Mutational analysis of a minibinder against a bacterial SRPBCC family protein

A loop tyrosine, offering both an aromatic face and a hydrogen-bonding hydroxyl, marks the site on the target, a bacterial SRPBCC family protein. Beside it lie a largely hydrophobic helix and neighboring loops and strands. All structures and binding effects described here, however reasonable they seem, are computed rather than measured.

Target sequence: MKVQKMIEIKAIPEKIWPYLIVPEKVLQWCITYKRFEYAGDQHRGVGTPLYIEEQAGVGLTKMQFKVTEWEENARLALQMVSGTSYKSYRQELPLEPIQSGSRFTFMEEIILPYGIFGKLIGLLAERMSSATVDKMFLKLRTLVEA

Starting binder, 68 residues: MTKEERKKRIEELRFFINILPSIIEYFKEEAEEDDDDDDEDGAKIAEALFEILKGELEEALEEEAKAQ

The two are predicted to dock like this:
């Protein structure tokens, strides 16, 4: 399952970046997240541990992530370390200045277990996840451009 | 199959049983809005997977009970 969506926001990257890294700001637009927390003393840079609880259907996934890329105001990447039945879960969040503000890209890859059934469910879930990202993007733009 | 492998399989099946109703509902709502055969087919495929995996979960739980 792969989702890649982009939005242009009329704000400089420095106005958007806090919404990627500050827990209370992340929770304002990541509508599927129930918790987003730093899981240790490190709160920036590569290796930063994160704890995320995400709604998945009627269930709640509880996951440990680690920051794999951190370029302040420009790029965040996360990799799941443990916590659910996913075989892998990765996010990449590039943030680029453009003439009219910023271009924010949300890239996500999830590998589901259980062979061909996981692949089929992943293909169906891509449509639903893509629609959810659209809703999240509208919230983010509203918050930042307010 | 080991005890840990049976537990992992049950956990994976329960995860799918938890998410498939939402996927089914998504495709049914989209099919109603756009009257698109692909969305209707997506709902039918998701429903079939749900029934198959419910059956597999039931079997896995029976095997776990026998192993105890």
């Amino acid at each position: 399952m792969k989702v890649q969506k982009m939005i242009e926001i009329k704000a400089i990257p420095e106005k958007i970046w806090p919404y990627l890294i500050v827990p209370e700001k992340v929770l304002q637009w990541c509508i599927t997240y129930k918790r987003f927390e730093y899981a240790g003393d490190q709160h920036r840079g590569v290796g930063t541990p994160l704890y995320i609880e995400e709604q998945a259907g009627v269930g709640l996934t509880k996951m440990q992530f680690k920051v794999t890329e951190w370029e302040e105001n420009a790029r965040l990447a996360l990799q799941m370390v443990s916590g659910t039945s996913y075989k892998s879960y990765r996010q990449e969040l590039p943030l680029e200045p453009i003439q009219s503000g910023s271009r924010f890209t949300f890239m996500e890859e999830i590998i589901l277990p259980y062979g061909i059934f996981g692949k089929l469910i992943g293909l169906l879930a891509e449509r639903m996840s893509s629609a959810t990202v659209d809703k999240m993007f509208l919230k983010l733009r509203t918050l930042v451009e307010a | 199959m080991t005890k840990e492998e049976r537990k992992k399989r049950i956990e994976e099946l329960r995860f799918f049983i938890n998410i498939l109703p939402s996927i089914i509902e998504y495709f049914k709502e989209e099919a109603e809005e756009d009257d698109d055969d692909d969305d209707e087919d997506g709902a039918k495929i998701a429903e079939a997977l749900f029934e198959i995996l419910k059956g597999e979960l039931e079997e896995a739980l029976e095997e776990e009970a026998k192993a105890q």

In the binder's first helix, R9, L13 and F16 gather around target Y114, F15, N18 and I19 meet adjacent loops and strands, and L20, I23, Y26 and F27 follow the target helix. In its second helix, L49, I52 and L53 cover target F117, E56 hydrogen-bonds to target Y114, and D39 forms a salt bridge with target R127. This design is the first lead, and all mutations are in the binder.

Trial 1. Changing I to Q at position 19 and I to V at position 45 is expected to weaken binding greatly. Binder I19 rests against target A56, whereas glutamine only grazes it and target T61, and the backbone hydrogen bond from binder N18 to target V58 disappears. Position 45 stays marginal to target L124. A polar amide probably seats the first helix poorly, although neither mutation is tested alone.

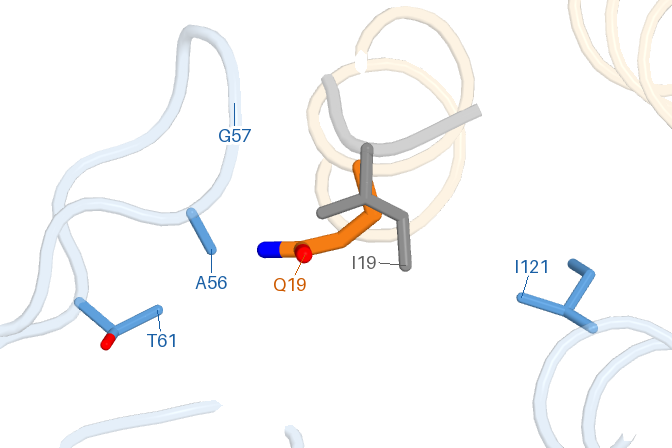
I to Q at position 19, with the old side chain gray, the new one orange and target A56, G57, T61 and I121 blue. Here and below, any dashes link polar atoms that lie close in one sampled model; the text counts only contacts that most of the models share.

Trial 2. For L to Y at position 20 with I to M at position 23, the predicted binding outlook is strongly negative. In the current lead, L20 touches target I121, and I23 fits among target L124, A125 and M128. The variant cannot be placed reliably, so its contacts are unknown. A bulky phenol and a longer, flexible chain may fit this hydrophobic surface badly.

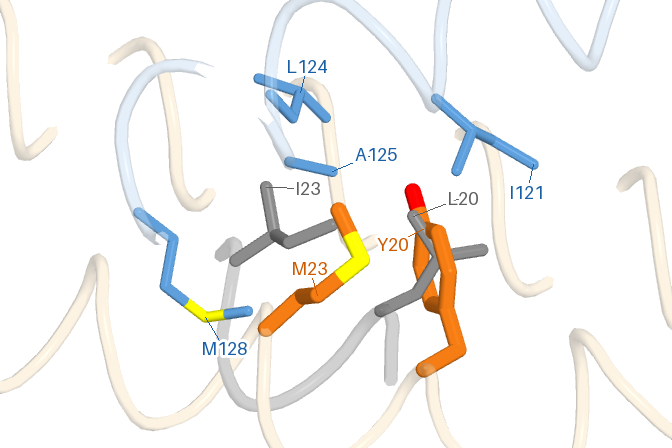
L to Y at position 20 and I to M at position 23, with target I121, L124, A125 and M128.

Trial 3. Set against the current lead, the variant with F to W at position 16 and A to F at position 46 is far inferior in modelled binding. Binder F16 nestles among target L112, P113, Y114, G118 and I121, while binder A46 skims target L124. No dependable arrangement emerges for the variant. Both side chains grow, so crowding is a reasonable inference.

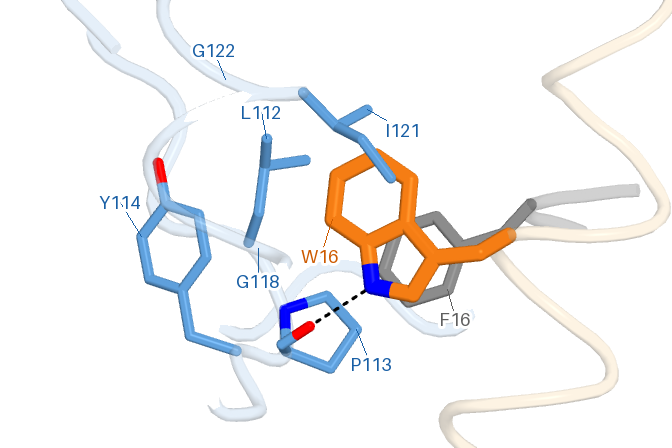
F to W at position 16, with target L112, P113, Y114, G118 and I121.

Trial 4. Following N to H at position 18 and L to F at position 20, the binder is predicted to bind much more weakly. Binder N18 lies against target V58 and G59, sharing a backbone hydrogen bond with the former, and binder L20 meets target I121. The variant's placement is uncertain, but rings at these positions may obstruct the close approach that backbone pairing requires.

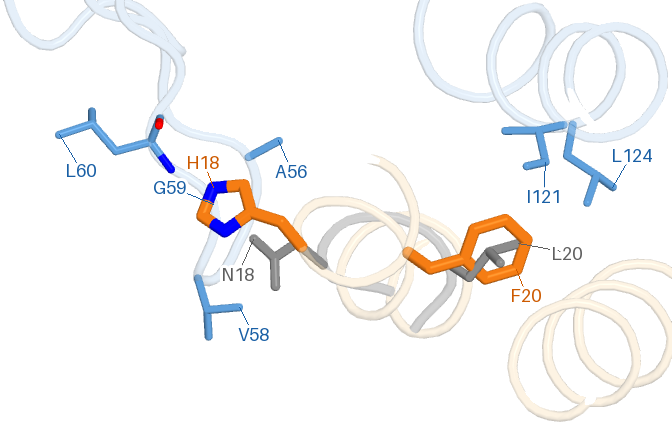
N to H at position 18 and L to F at position 20, with target V58, G59 and I121.

Trial 5. With E to D at position 12 and F to W at position 27 in place, the binder is computed to bind better. Binder D12 stays against target P113 and adds a hydrogen bond to target S85. Binder W27 still covers target L124 and R127, and its indole donates a hydrogen bond to the L124 backbone, which phenylalanine cannot do. Either bond may offset the packing lost by binder Y26 at target A131 and binder E56 at target Y114. Both mutations enter the current lead.

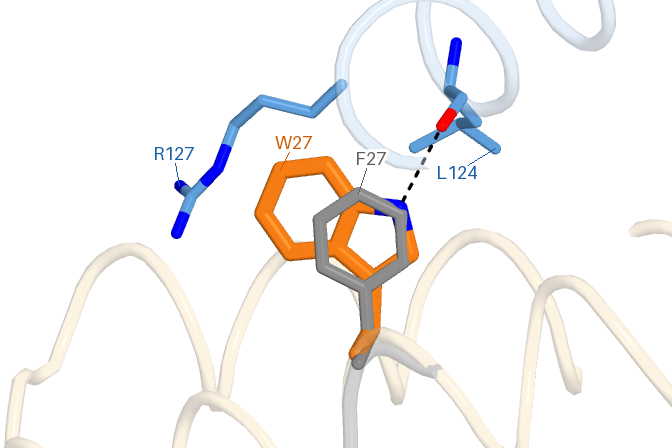
F to W at position 27, with target L124 and R127.

Trial 6. Changing I to L at position 23 and E to A at position 25 is expected to leave binding essentially unchanged. Leucine meets the same target residues, L124, A125 and M128, and position 25 makes no lasting contact in either form. Binder I45 gains packing against target L124. The patch appears to accept either aliphatic isomer, and the current lead is kept.

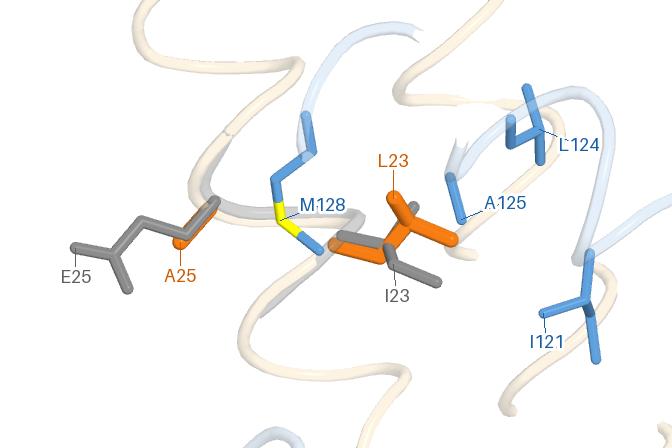
I to L at position 23 and E to A at position 25, with target I121, L124, A125 and M128.

Trial 7. For L to V at position 13 with I to N at position 19, the computed outlook is much weaker binding. Binder L13 leans on target Y114 and binder I19 on target A56, but the variant has no trustworthy pose. Valine may fall short of the tyrosine, and asparagine, like glutamine earlier, brings an amide to a nonpolar contact.

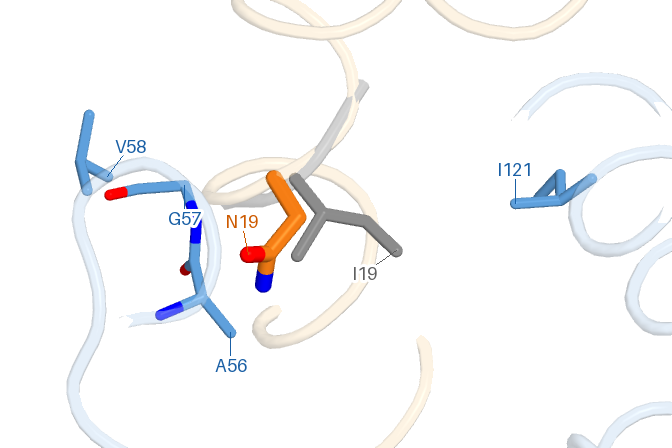
I to N at position 19, laid onto the earlier design's pose, with target A56, G57, V58 and I121.

Trial 8. Compared with the current lead, the variant with D to S at position 12 and Y to K at position 26 is far inferior in predicted binding. Binder D12 engages target S85 and P113, and binder Y26 lies across target R127 and M128. The new contacts cannot be assigned with confidence. Lysine removes an aromatic face and brings positive charge near an arginine, a plausible penalty, though serine may also contribute.

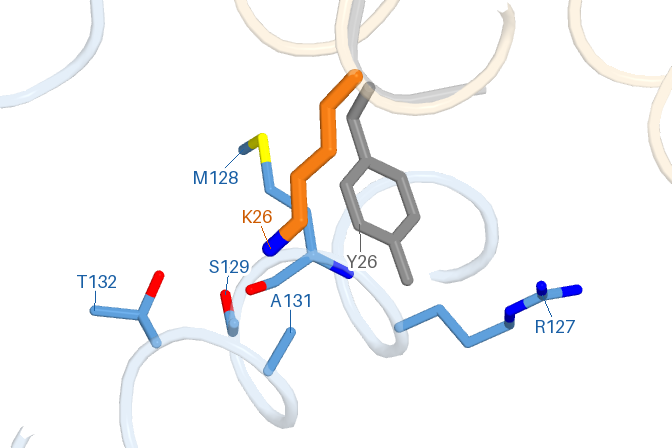
Y to K at position 26, laid onto the earlier design's pose, with target R127, M128 and A131.

Trial 9. Following R to V at position 9 and Y to V at position 26, modelled binding is much weaker. Binder R9 hydrogen-bonds to target Y114 and lies along it, while binder Y26 covers target R127 and M128. The variant finds no convincing placement. Valine is short and a modest helix former, so it may compromise both reach and helix stability.

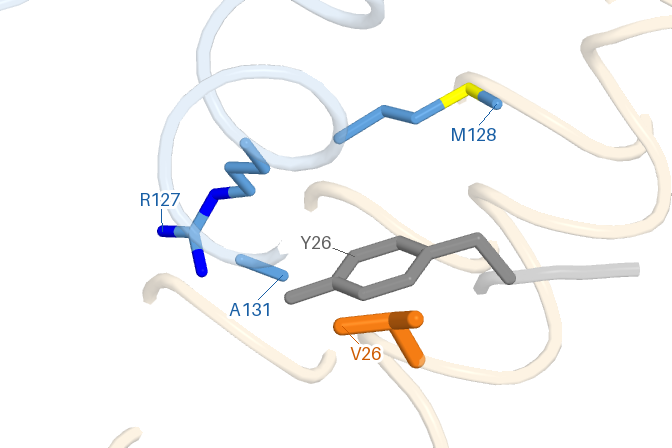
Y to V at position 26, with target R127, M128 and A131.

Trial 10. With Y to W at position 26 and G to L at position 42, the binder is predicted to bind about equally well. Binder W26 preserves the contacts with target R127 and M128, and binder L42 reaches target L124. However, binder W27 loses its packing against that leucine, and binder E30 loses a salt bridge to target R127. Gains and losses may cancel, and neither mutation is retained.

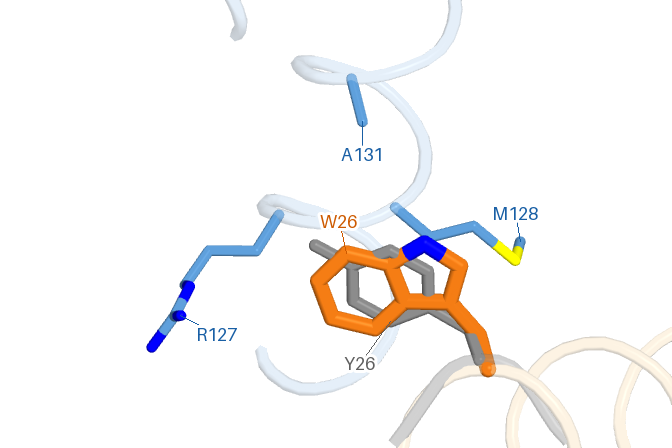
Y to W at position 26, with target R127, M128 and A131.

Trial 11. Changing F to L at position 16 and E to Q at position 56 is expected to strengthen binding. Binder L16 keeps target L112, Y114 and I121 but releases P113 and G118. Binder Q56 maintains the hydrogen bond to target Y114 and now lies against both that ring and target F117. Binder D12, F15 and I19 gain contacts with target Y114, P113 and L112, respectively. The smaller leucine may let its neighbors settle, and a neutral amide may suit the aromatic surroundings, but their shares are unresolved. Both mutations join the current lead.

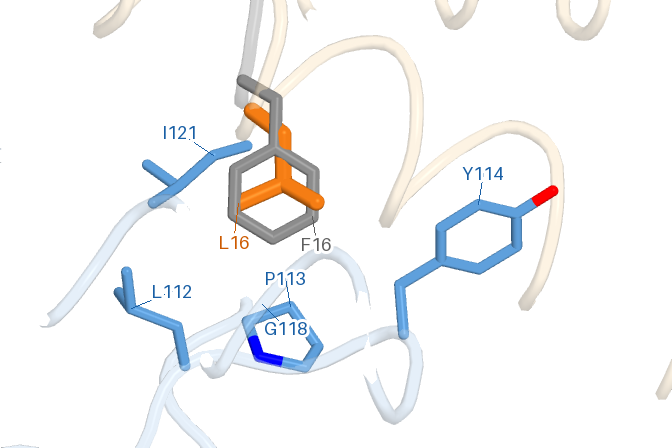
F to L at position 16, with target L112, P113, Y114, G118 and I121.

Trial 12. For I to L at position 17 with D to E at position 38, the predicted binding outlook is neutral. Neither position engages the target steadily before or after, and both substitutions conserve chemistry. Binder L16 picks up target P113 without evident benefit, so the current lead stands.

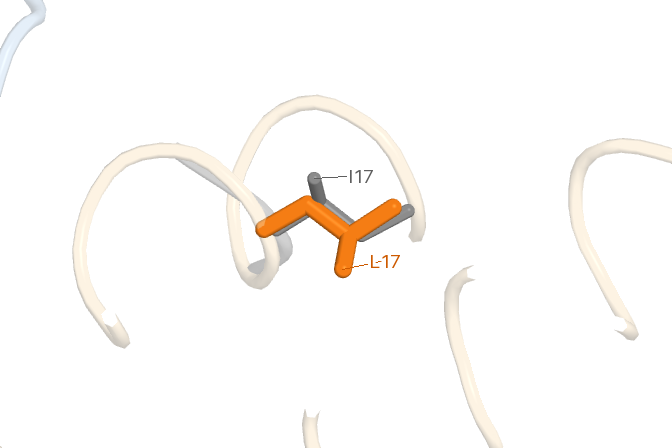
I to L at position 17, with no target residue near enough to draw.

Trial 13. Set against the current lead, the variant with D to I at position 41 and F to Y at position 50 is practically indistinguishable in computed binding. Both second-helix positions lack persistent target contacts, which probably explains why even the loss of a charge matters little. Neither mutation is kept.

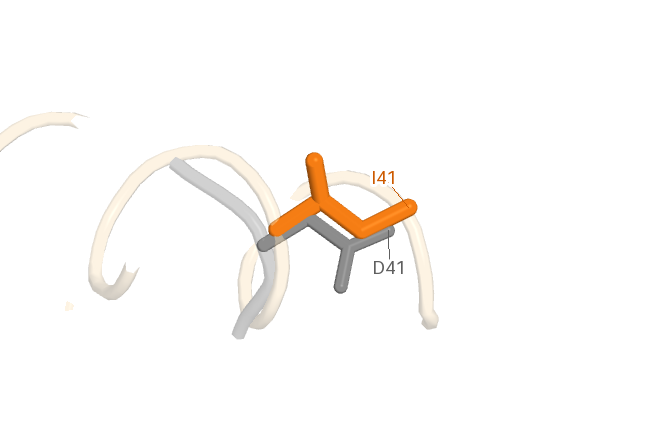
D to I at position 41, with no target residue within drawing range.

Trial 14. Following I to L at position 23 and K to G at position 44, predicted binding is weaker. Binder L23 again meets target L124, A125 and M128, and position 44 has no stable contact. Binder L16 broadens its packing, while binder I19 loses target A56, L112 and I121. Because L23 is tolerated in trial 6, loosening of the second helix by glycine is a possible cause.

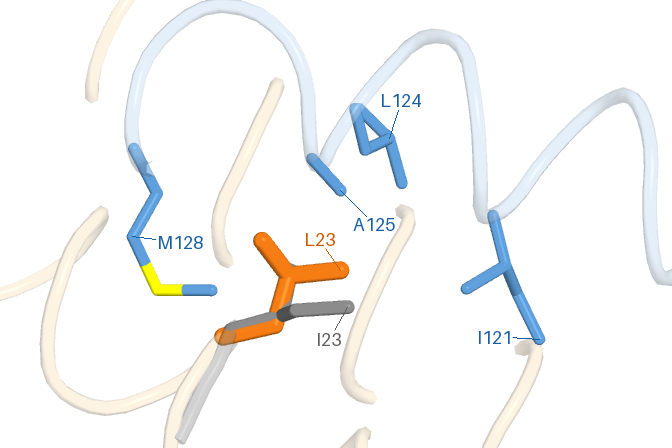
I to L at position 23, with target I121, L124, A125 and M128.

Trial 15. With P to I at position 21 and I to L at position 23, modelled binding stays about the same. Binder I21 reaches target V58, unlike proline, and binder N18 and S22 gain target G59 and G57, respectively. Position 23 keeps its partners, while binder I19 loses the same contacts as in trial 14. The added loop packing may compensate, and the current lead remains.

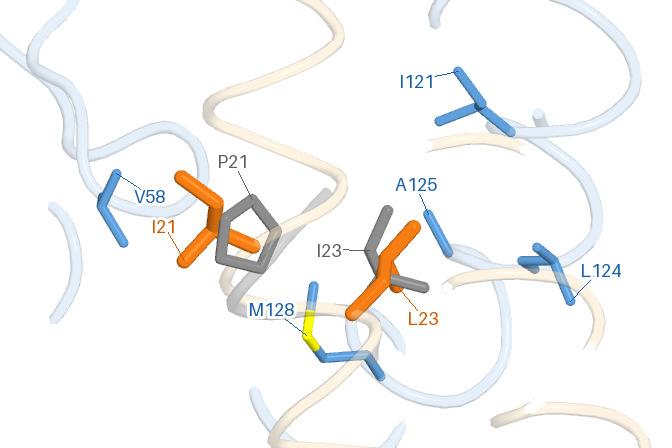
P to I at position 21 and I to L at position 23, with target V58, L124, A125 and M128.

Trial 16. Changing G to D at position 42 and L to S at position 53 is expected to weaken binding. Binder L53 spans target Y114 and F117, whereas serine keeps only the latter. Binder D42 presses a charged side chain against target L124, where binder W27 loses packing. Despite some new contacts elsewhere, polar groups seem poorly matched to these hydrophobic surfaces.

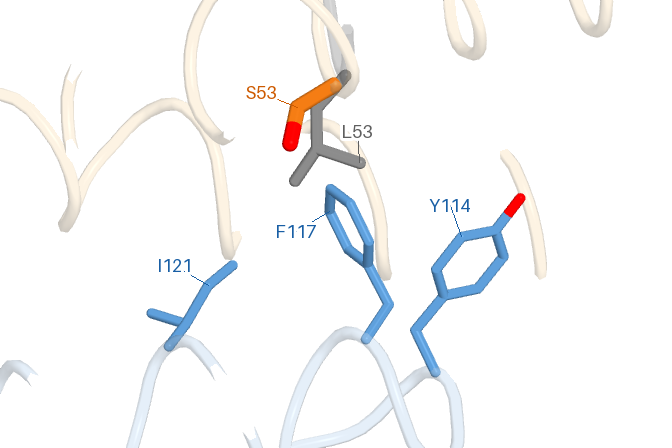
L to S at position 53, with target Y114, F117 and I121.

Trial 17. For R to Q at position 9 with Y to W at position 26, the modelled binding outlook is neutral. Binder Q9 still touches target Y114 but lacks arginine's hydrogen bond. Binder W26 gives up the hydrogen bond that Y26 now makes to target R127, while extending its packing to target A131. Those bonds appear dispensable or compensated, and the current lead is unchanged.

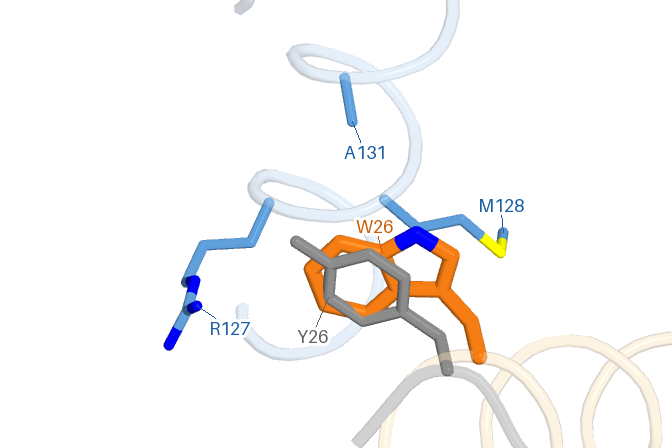
Y to W at position 26, with target R127, M128 and A131.

Trial 18. Compared with the current lead, the variant with A to K at position 46 and Q to E at position 56 is far inferior in predicted binding. Binder E56 retains the hydrogen bond to target Y114 but loses glutamine's packing against it and target F117. Binder K46 moves onto target L124, binder W27 loses its packing there, and the salt bridge from binder D39 to target R127 breaks. Since earlier leads carry E56, crowding or repulsion by lysine may account for much of the loss.

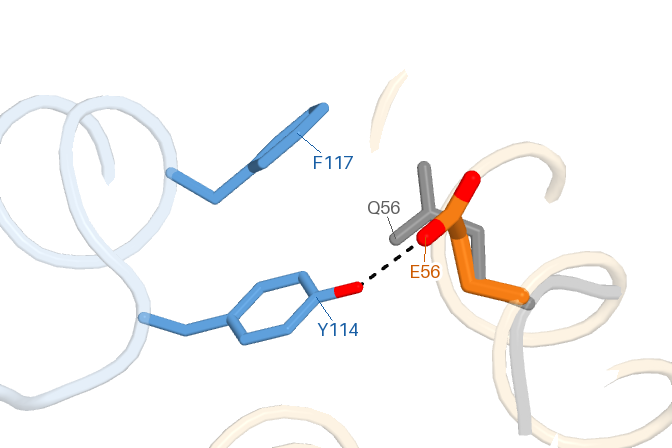
Q to E at position 56, with target Y114 and F117.

Trial 19. Following K to N at position 8 and L to F at position 53, computed binding is much weaker. Position 8 loses only a glancing contact with target S85. Binder F53 keeps target Y114 and F117 and adds I121, and binder I45 and L49 also gain packing. However, binder L16 loses target L112 and binder I52 loses target F117. The ring may displace its neighbors, but the contacts do not explain so large a decline.

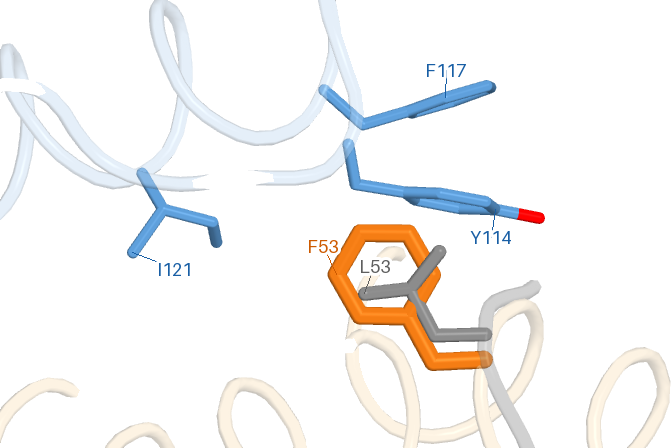
L to F at position 53, with target Y114, F117 and I121.

The best design overall comes from trial 11. It carries E to D at position 12, F to L at position 16, F to W at position 27 and E to Q at position 56. Its interface is modelled with confidence, and it is predicted to bind better than the starting design.

Final binder: MTKEERKKRIEDLRFLINILPSIIEYWKEEAEEDDDDDDEDGAKIAEALFEILKGQLEEALEEEAKAQ

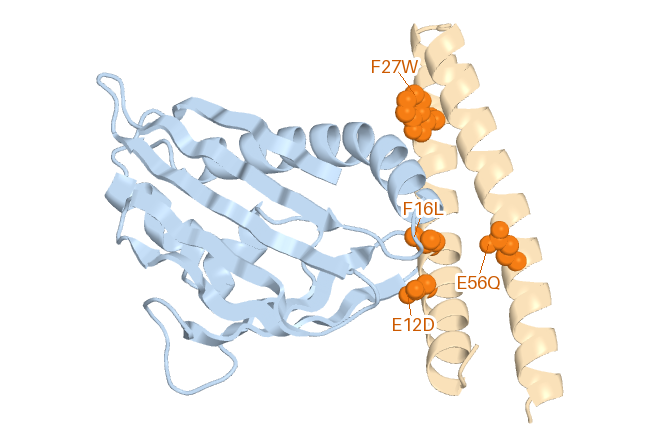
The final complex, with the target pale blue, the binder pale orange and side chains that differ from the start as orange spheres.

The predictions favor a binder that surrounds target Y114 and F117 with medium-sized side chains: leucine at binder positions 13, 16 and 53, and glutamine at 56. Along the first helix, they favor aliphatic residues at 19, 20 and 23, with N18 pairing with the backbone of target V58. Near target R127, they favor tyrosine or tryptophan at binder position 26, tryptophan at 27 and acidic partners at 30 and 39. Because mutations come in pairs, these individual preferences remain inferences. The predictions disfavor polar residues at binder positions 19 and 53, larger rings at 16, 20 and 53, bulky residues at 46, and lysine or valine at 26.